Mutating a minibinder against a Lupinus histidine-containing phosphotransfer protein

Target, the Lupinus histidine-containing phosphotransfer protein: MASKEILSKQLMDTIHNMRQEDLVDDHFSFIQSLKDKNGDPYYLVDVIPEFCTNARDVLKLLIKKLNDPVLNYDFMKEHVFKVKGSALSIGARRMALTFSEFEGAIERASKEE

Starting minibinder, 89 residues: MSKKLEFLVKLFEIIKALIKLAKNFRKLAGTLVEILEIALEEVKNNGGDEEEVEEIEEKIETLEGILDSDKKDDELIKRLDEVEKKIKN

A model of the two together, with the target as the first chain:
């Protein structure tokens, strides 16, 4: 079993790489610094599962709906908004900007009909 | 290119980016589980009460739940690739 110091460095290295790839921004670093209700530096432990669960639920639904014979663009837009909000809350700003481009594409596709 | 095709291309980009972000968060979750397991043993050895132990155990269980998602993510990628091929044909 690795030491606590080695694991802490491993955690920081992973976060650093995510920052370098623009997967997360300075807001994520702020969240990482927050303490949980017990004063321990584990607030990140509480927020990561929430994001992953929300993202998975939306992803499963979107992929399923893409197999429908008629696409419901308003339904997909609504669920993309939920994921965009989650991304902003956790500090995934570049991802949130990608959602803005998607929203434009949804609006154009729905008006074509 | 039709506006419907543009929408689908952008949607696939978002889906793939979300999967990449979730995989990185699960990598963080794996390391956090190991750190919490050490913290749990420290609390037990230093006379921590049952509520403190239970809270750490709940955090570990929650993180472990999202780690089991890797196989499901691979399935989602497969389904996405199938849908993408159908649309491009």
């Amino acid at each position: 079993m690795a030491s606590k110091e080695i694991l802490s460095k491993q955690l920081m290295d992973t976060i650093h790489n995510m920052r370098q790839e623009d997967l997360v921004d300075d807001h994520f670093s702020f969240i990482q610094s927050l303490k949980d209700k017990n004063g321990d530096p584990y607030y990140l432990v509480d927020v990561i599962p929430e994001f992953c669960t929300n993202a998975r639920d939306v992803l499963k639904l979107l992929i399923k709906k893409l197999n429908d014979p008629v696409l419901n663009y308003d339904f997909m837009k609504e669920h993309v908004f939920k994921v965009k909000g989650s991304a902003l809350s956790i500090g995934a700003r570049r991802m949130a900007l990608t959602f803005s481009e998607f929203e434009g594409a949804i609006e154009r596709a729905s008006k074509e009909e | 290119m039709s506006k419907k095709l543009e929408f689908l291309v952008k949607l696939f980009e978002i889906i793939k980016a979300l999967i990449k972000l979730a995989k990185n968060f699960r990598k963080l979750a794996g390391t956090l589980v190991e750190i919490l397991e050490i913290a749990l043993e420290e609390v037990k050895n230093n006379g921590g009460d049952e509520e403190e132990v239970e809270e750490i155990e709940e955090k570990i269980e929650t993180l472990e739940g999202i780690l089991d998602s890797d196989k499901k993510d691979d399935e989602l990628i497969k389904r996405l690739d199938e849908v993408e091929k159908k649309i491009k044909n």

The site is mostly helical. The binder's first helix runs along a hydrophobic stretch that includes target Phe102, Met95, Phe51 and Leu7, while its second helix meets target Pro49, Arg56 and Ile63. Everything said here about structure and binding comes from computed predictions, not measurements.

Each design modifies the best design so far, and its mutations are dropped unless stated otherwise. Mutated residues belong to the binder and their contact partners to the target.

Design 1. What do Glu6Gln and Ile35Met do? In the first helix, Glu6 forms a salt bridge with target Arg108, and Ile35 rests on Leu7.

Result: The predicted effect is positive, and both mutations are kept. Gln6 has no steady partner, while Met35 still meets target Leu7. The salt bridge appears dispensable, and flexible methionine may fit better than branched isoleucine.

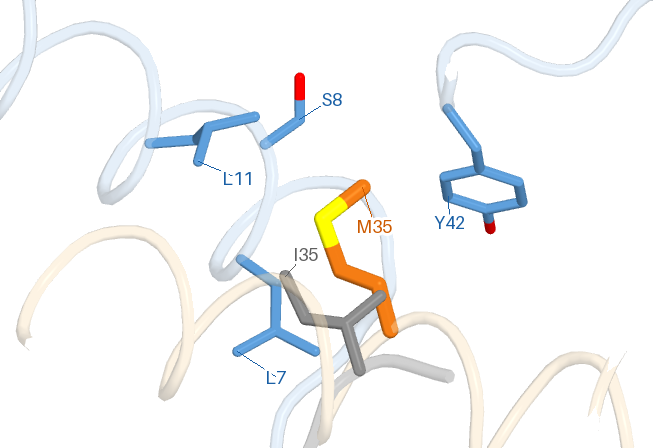
Ile35Met is shown near target Leu7 and Tyr42, with the old side chain gray, the new one orange and target residues blue. Only one of the repeated predictions is pictured each time, with dashes for its possible hydrogen bonds; a bond that most other predictions lack is treated as absent in the text.

Design 2. How do Lys4Arg, Phe7Leu and Leu21Ser fare in the first helix? Lys4 hydrogen-bonds to the target backbone at Leu66 and Asp68, Phe7 sits among Tyr73, Phe102 and their neighbors, and Leu21 touches Phe51.

Result: The calculation disfavors them. Arg4 adds a backbone bond to target Pro69, Leu7 covers less surface, and Ser21 only grazes Leu23 and Met95. Serine may give up packing without supplying anything in return.

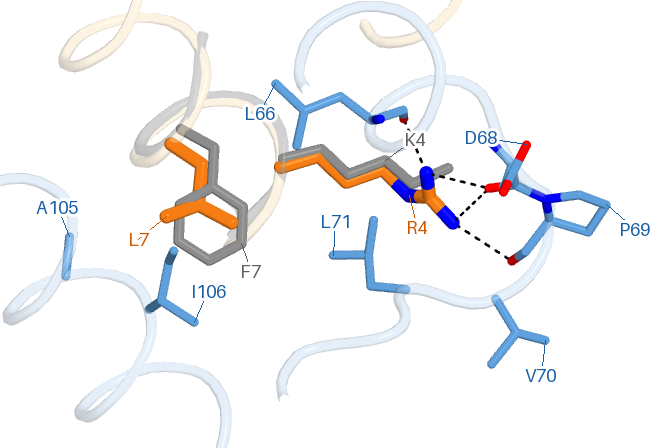
Phe7Leu and Lys4Arg appear with target Leu66, Asp68, Pro69 and Ile106.

Design 3. What follows from Ala17Tyr and Lys59Ile? Ala17 touches target Arg94, and Lys59, in the second helix, touches Val45.

Result: The pair is predicted to destabilize the complex greatly. Tyr17 hydrogen-bonds to target Arg94 and meets Met95 and Thr98, Ile59 shifts to Pro41, and binder Lys20 loses its salt bridge to Glu21. The ring may crowd the interface, or the lost charge may matter near target Asp46.

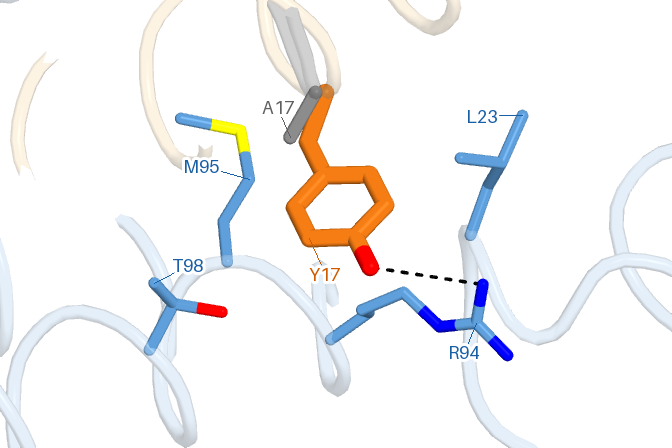
Ala17Tyr is drawn beside target Arg94, Met95 and Thr98.

Design 4. What about Glu55Arg, Glu58Ser and Asp73Phe in the second helix? Glu55 grazes target Asn38, Glu58 has no steady partner, and Asp73 forms a salt bridge with Arg56.

Result: The set is predicted to be neutral. Arg55 pairs with target Asp40, while Phe73 lies against Arg56. One salt bridge may make up for the other.

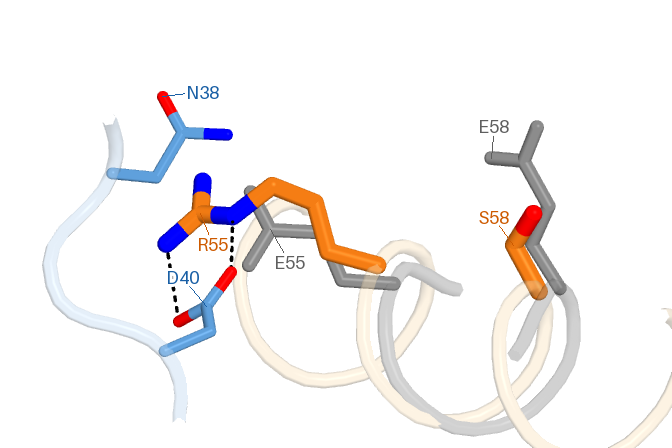
Glu55Arg and Glu58Ser are shown with target Asn38 and Asp40.

Design 5. How does the first helix respond to Ile15Tyr, Lys20His and Leu36Met? Ile15 brushes target Leu59 and Ile63, Lys20 pairs with Glu21, and Leu36 touches Tyr42.

Result: The predicted effect is negative. Tyr15 rests on target Leu59 and Met36 keeps Tyr42, but His20 makes a hydrogen bond in place of the salt bridge. Binder Lys10 also loses its bridge to Glu101, so weaker charge pairing may contribute.

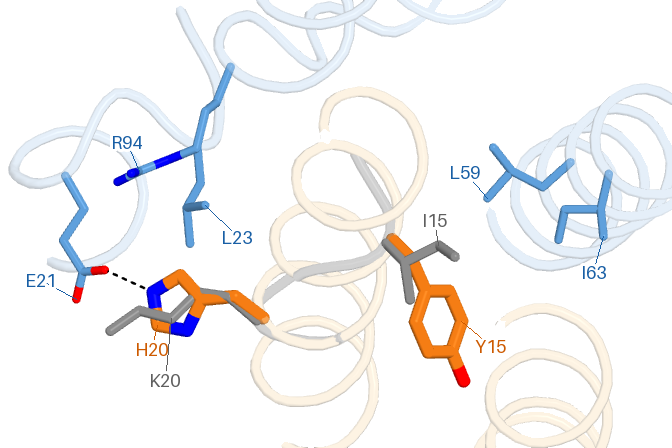
Lys20His and Ile15Tyr appear near target Glu21, Leu23 and Leu59.

Design 6. What happens with Leu11Phe and Met35Asn? Binder Leu11 lies among target Leu62, Ile63, Leu66 and Phe102, and Met35 touches Leu7.

Result: These mutations are predicted to be strongly deleterious. Both residues keep their partners, but binder Lys4 loses its bonds to the target backbone. Phenylalanine may push the helix outward, and polar asparagine probably suits a leucine neighbor poorly.

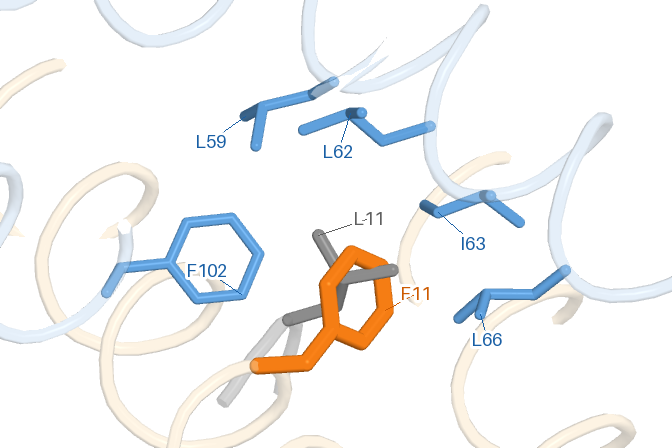
Leu11Phe is shown among target Leu62, Ile63, Leu66 and Phe102.

Design 7. What do Lys3Asn, Lys10Gln and Phe25Ile change? The lysines pair with target Glu113 and Glu101 respectively, and Phe25, midway along the first helix, contacts Met18, Phe28, Ile48 and Cys52.

Result: They are predicted to destabilize the complex. Both salt bridges go, although Asn3 hydrogen-bonds to target Glu112. Ile25 gains Phe51 but loses Met18 and Phe28, suggesting that it cannot span this hydrophobic patch as the ring does.

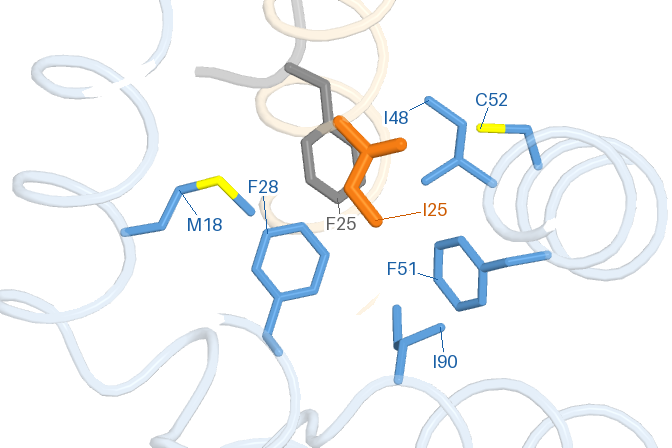
Phe25Ile is drawn with target Met18, Phe28, Ile48 and Phe51.

Design 8. How do Leu11Gly and Leu32Asn fare? Binder Leu11 occupies the patch around target Leu66 and Phe102, while Leu32 touches the target's own Leu11.

Result: This design is disfavored by the calculation. Both new residues make only glancing contact. Lost hydrophobic packing is a plausible cause, as is glycine's tendency to loosen a helix.

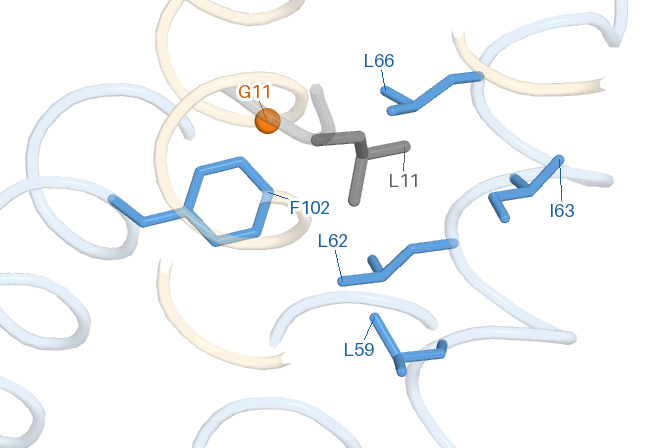
Leu11Gly appears with target Leu62, Leu66 and Phe102.

Design 9. What comes of Leu21Asp, Ala39Ser and Gly65Asp? Leu21 touches target Phe51, Ala39 brushes Tyr42, and Gly65, in the second helix, has no steady partner.

Result: The trio is predicted to stabilize the complex and is carried forward. Asp21 forms a salt bridge with target Arg94 and touches Leu23 and Met95. Ser39 hydrogen-bonds to target Lys4 and Asp40, while Asp65 stays unpartnered. Aspartate may offer a charge match that serine at position 21 lacks, though no mutation can be credited alone.

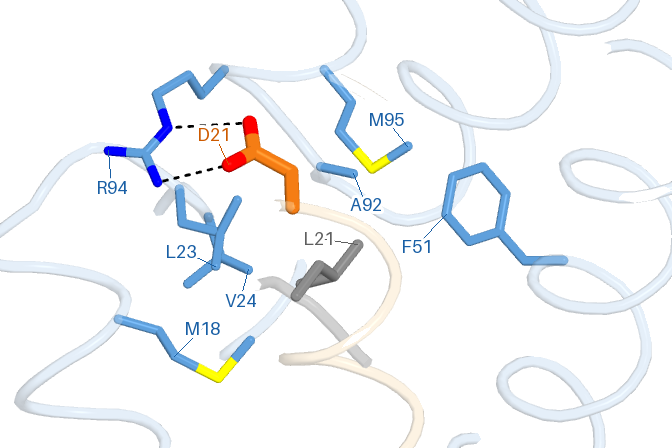
Leu21Asp is shown near target Leu23, Phe51, Arg94 and Met95.

Design 10. What is the effect of Leu28Tyr, Ile38Leu and Ile56Phe? Leu28 contacts target Leu11, Thr14, Ile15, Met18 and Phe28. Ile38 touches target Ser3 and Lys4, and Ile56 grazes Asn38.

Result: The combination is predicted to be deleterious. Tyr28 trades target Met18 for Leu44, Leu38 adds Met1 and Leu7, and Phe56 remains peripheral. Binder Phe25 loses Phe51, so the larger tyrosine may disturb nearby packing.

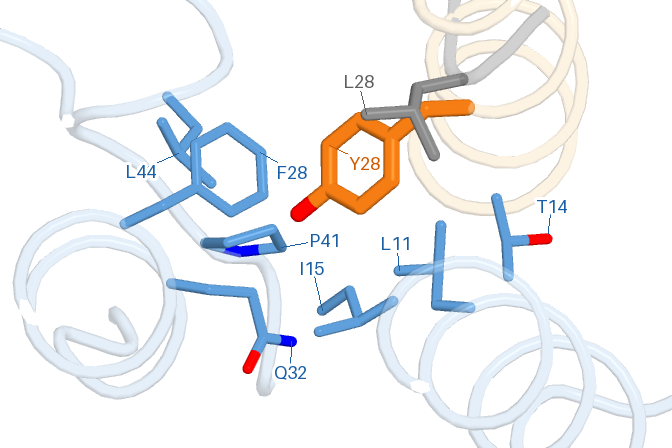
Leu28Tyr is drawn among target Leu11, Ile15, Phe28 and Leu44.

Design 11. What about Phe7Met, Glu52Ser and Lys59Arg? Phe7 contacts target Leu71, Tyr73, Ala105, Ile106 and Ala109. In the second helix, Glu52 pairs with Lys37 and Lys59 touches Val45.

Result: The predicted effect is negligible. Met7 keeps only target Ala109, Ser52 loses the salt bridge, and Arg59 gains one with Asp46. The aromatic ring at position 7 seems less important than its many neighbors suggest.

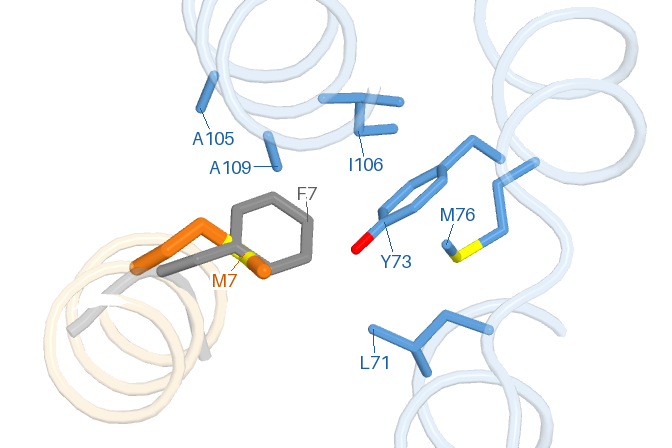
Phe7Met appears beside target Leu71, Tyr73 and Ala109.

Design 12. How do Leu28Pro, Leu63Val and Ser69Tyr fare? Leu28 lies in the patch around target Ile15 and Met18, Leu63 touches Pro49, and Ser69 lies close to Arg56.

Result: The calculation neither favors nor disfavors them. Pro28 meets target Thr14, Met18 and Ile48, and Val63 keeps Pro49. Tyr69 rests against Cys52 and Arg56 and hydrogen-bonds to Thr53, perhaps offsetting proline's usual cost in a helix.

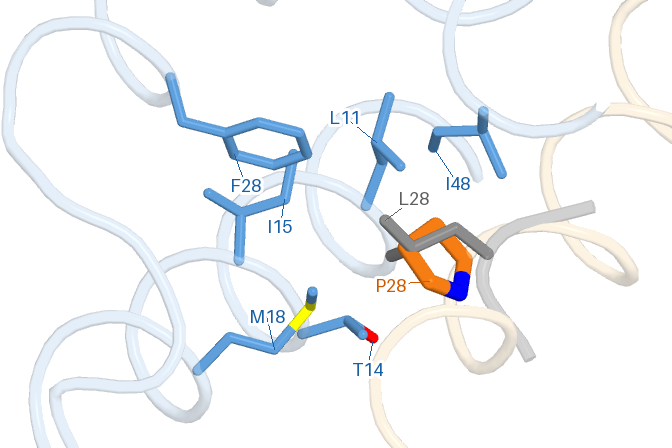
Leu28Pro is shown with target Thr14, Met18 and Ile48.

Design 13. What do Phe7Ala, Leu11Ala and Leu80Ala do? Phe7 covers the patch around target Tyr73 and Ile106, binder Leu11 touches Leu66 and Phe102, and Leu80, in the second helix, touches Ile63.

Result: The mutations are predicted to be beneficial, and all are kept. Ala7 meets target Arg108 and Ala109, Ala11 keeps Phe102, and Ala80 keeps Ile63. Binder Lys3, Lys4 and Leu8 gain contacts with Glu112, Ala109 and Leu71 respectively. Small, helix-favoring alanines may let this end settle more comfortably against the target.

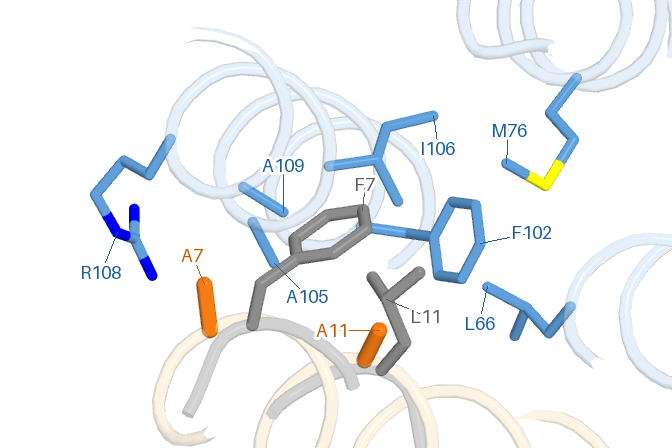
Phe7Ala and Leu11Ala are drawn near target Phe102, Arg108 and Ala109.

Design 14. What follows from Lys27Val, Lys72Glu and Ile77Ala? Lys27 and Ile77 have no steady partners, and Lys72, in the second helix, grazes target Arg56.

Result: The change is predicted to be neutral. Glu72 forms a salt bridge with target Arg56, Val27 brushes Thr14, and Ala77 stays unpartnered. Binder Asp73 already pairs with that arginine, so another acid may add little.

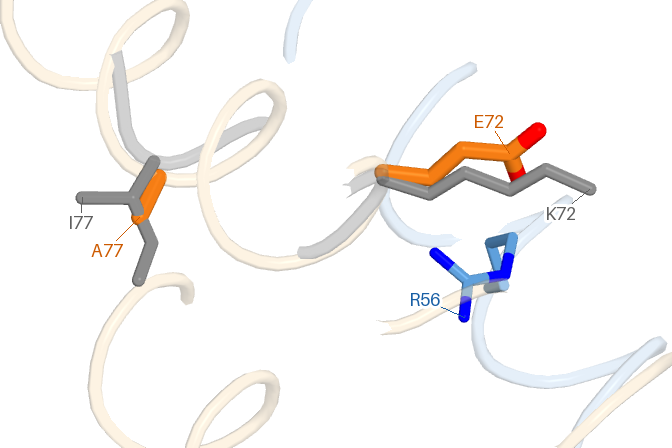
Lys72Glu and Ile77Ala appear with target Arg56.

Design 15. What happens with Phe12Leu, Ala22Arg and Val83Ile? The old residues touch target Leu66, Met95 and Asn67 respectively.

Result: Predicted stability is about unchanged. Those contacts persist, and Ile83 adds target Ile63. Arg22 hydrogen-bonds to the backbone of Cys52 but approaches Arg56, where repulsion may cancel the gain.

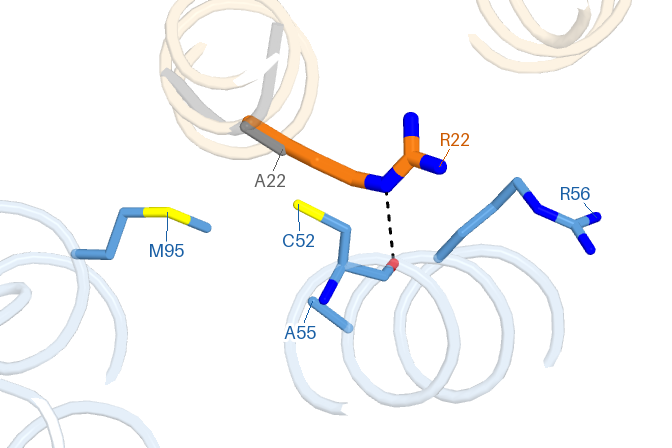
Ala22Arg is shown beside target Cys52, Arg56 and Met95.

Design 16. How do Ala22Glu, Met35Trp and Asp73Ala fare? Ala22 touches target Met95, Met35 contacts target Lys4, Leu7, Ser8 and Pro41, and Asp73 pairs with Arg56.

Result: Together they are predicted to be neutral. Glu22 takes over the salt bridge to target Arg56, which may be an even exchange. Trp35 keeps methionine's partners and hydrogen-bonds to Asp40, suggesting room for a large side chain.

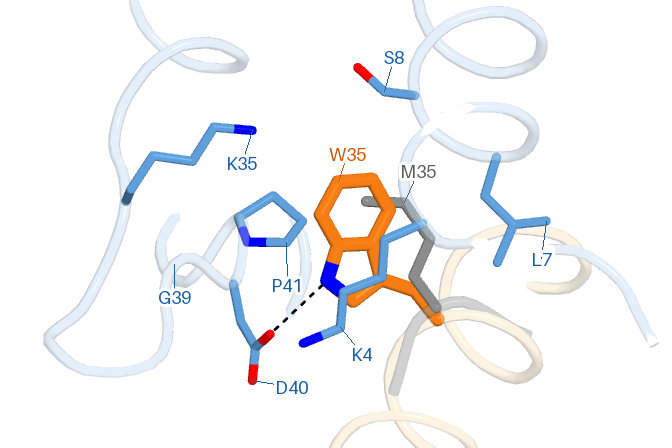
Met35Trp is drawn with target Leu7, Asp40 and Pro41.

Design 17. What comes of Phe12Leu, Leu32Tyr and Arg79Tyr? Phe12 touches target Leu66, Leu32 contacts target Leu11, Pro41, Leu44 and Val45, and Arg79 touches Ile63.

Result: The calculation shows no clear preference. Leu12 keeps target Leu66, Tyr32 adds Ile48 and a hydrogen bond to Gln32, and Tyr79 adds Lys64. Binder Leu28 and Met35 lose some packing, possibly balancing these gains.

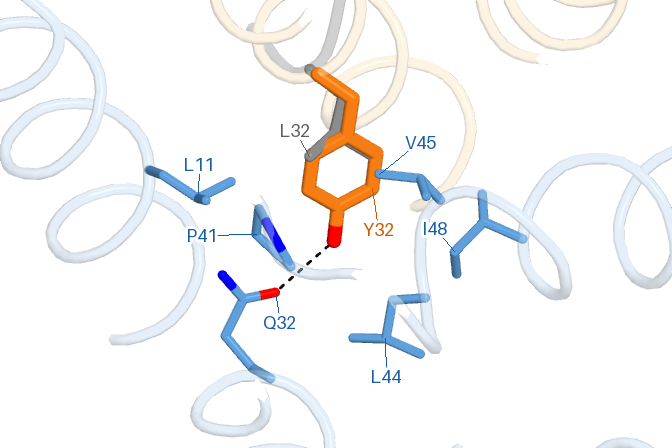
Leu32Tyr appears among target Gln32, Pro41, Leu44 and Ile48.

Design 18. What do Ile14Leu and Leu28Ala change? Ile14 contacts target Thr98, Glu101 and Phe102, and Leu28 occupies the patch around target Ile15 and Met18.

Result: The pair is predicted to be neutral. Leu14 keeps the same partners, while Ala28 only brushes target Leu11, Thr14 and Ile48. Full packing at position 28 appears unnecessary.

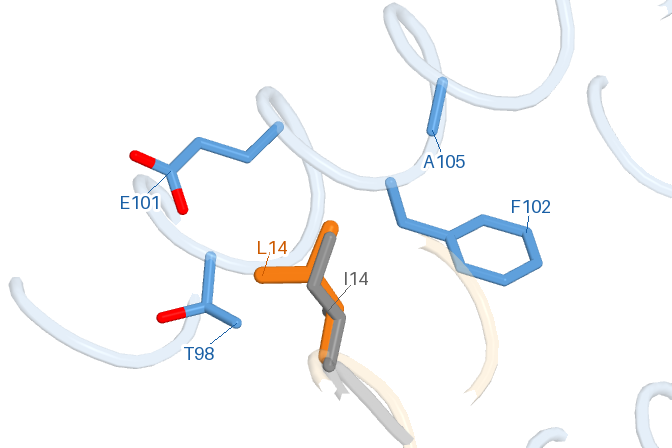
Ile14Leu is shown with target Thr98, Glu101 and Phe102.

Design 19. What is the effect of Leu18Phe, Leu63Ile and Ile87Tyr? Leu18 sits among target Leu59, Met95, Thr98 and Phe99. In the second helix, Leu63 touches Pro49 and Ile87 grazes Leu66.

Result: The predicted effect is negative. Phe18 adds target Phe51 and Ala55, binder Ile63 adds Val45, and Tyr87 hydrogen-bonds to the backbone of Leu66. These gains do not explain the outcome, although binder Ala22 loses Met95, which may signal crowding.

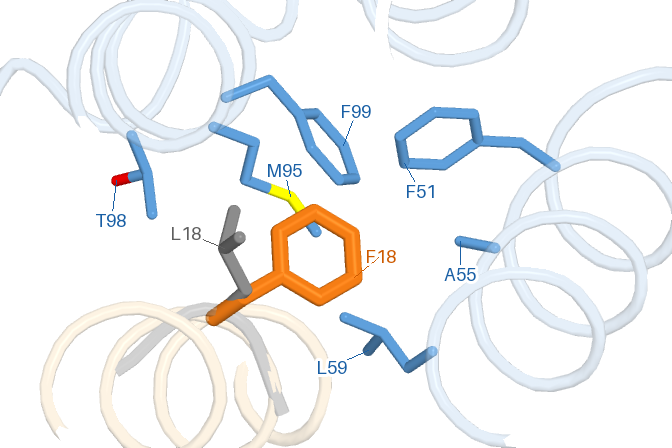
Leu18Phe is drawn among target Phe51, Leu59, Met95 and Phe99.

Design 13 is the best overall, and the calculation strongly favors it over the start. It carries Glu6Gln, Phe7Ala, Leu11Ala, Leu21Asp, Ile35Met, Ala39Ser, Gly65Asp and Leu80Ala.

Final sequence: MSKKLQALVKAFEIIKALIKDAKNFRKLAGTLVEMLEISLEEVKNNGGDEEEVEEIEEKIETLEDILDSDKKDDELIKRADEVEKKIKN

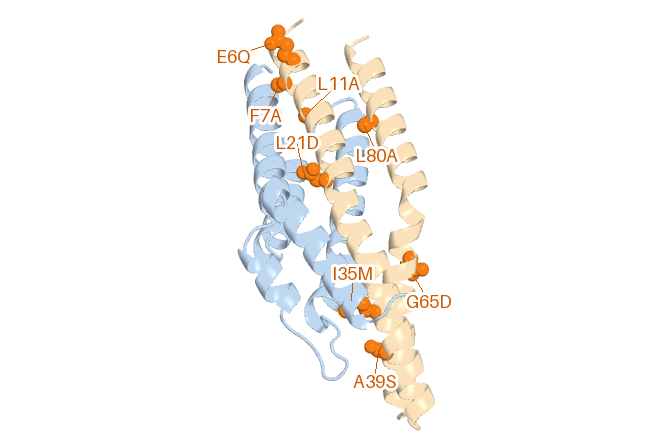
The final complex shows the target in pale blue and the binder in pale orange, with side chains that differ from the start as orange spheres.

Because the mutations come in groups, preferences at single positions are inferences. The predictions favor a first helix that lays hydrophobic Ile14, Ile15, Leu18, Phe25 and Leu32 along the target, with methionine or tryptophan at 35 and alanines at 7 and 11. They also favor binder Asp21 facing target Arg94 and Ser39 near Asp40. The second helix supports this by covering target Pro49 and Ile63 and offering an acid to Arg56, where a second acid brings no clear gain.

On the same predictions, the things to avoid in the binder are aromatic rings at 11, 15, 17, 18 and 28, glycine at 11, asparagine at 32 or 35, and loss of the ring at 25. This target appears to reward side chains that fit the available space and match nearby charges, while extra contacts alone often bring no predicted benefit.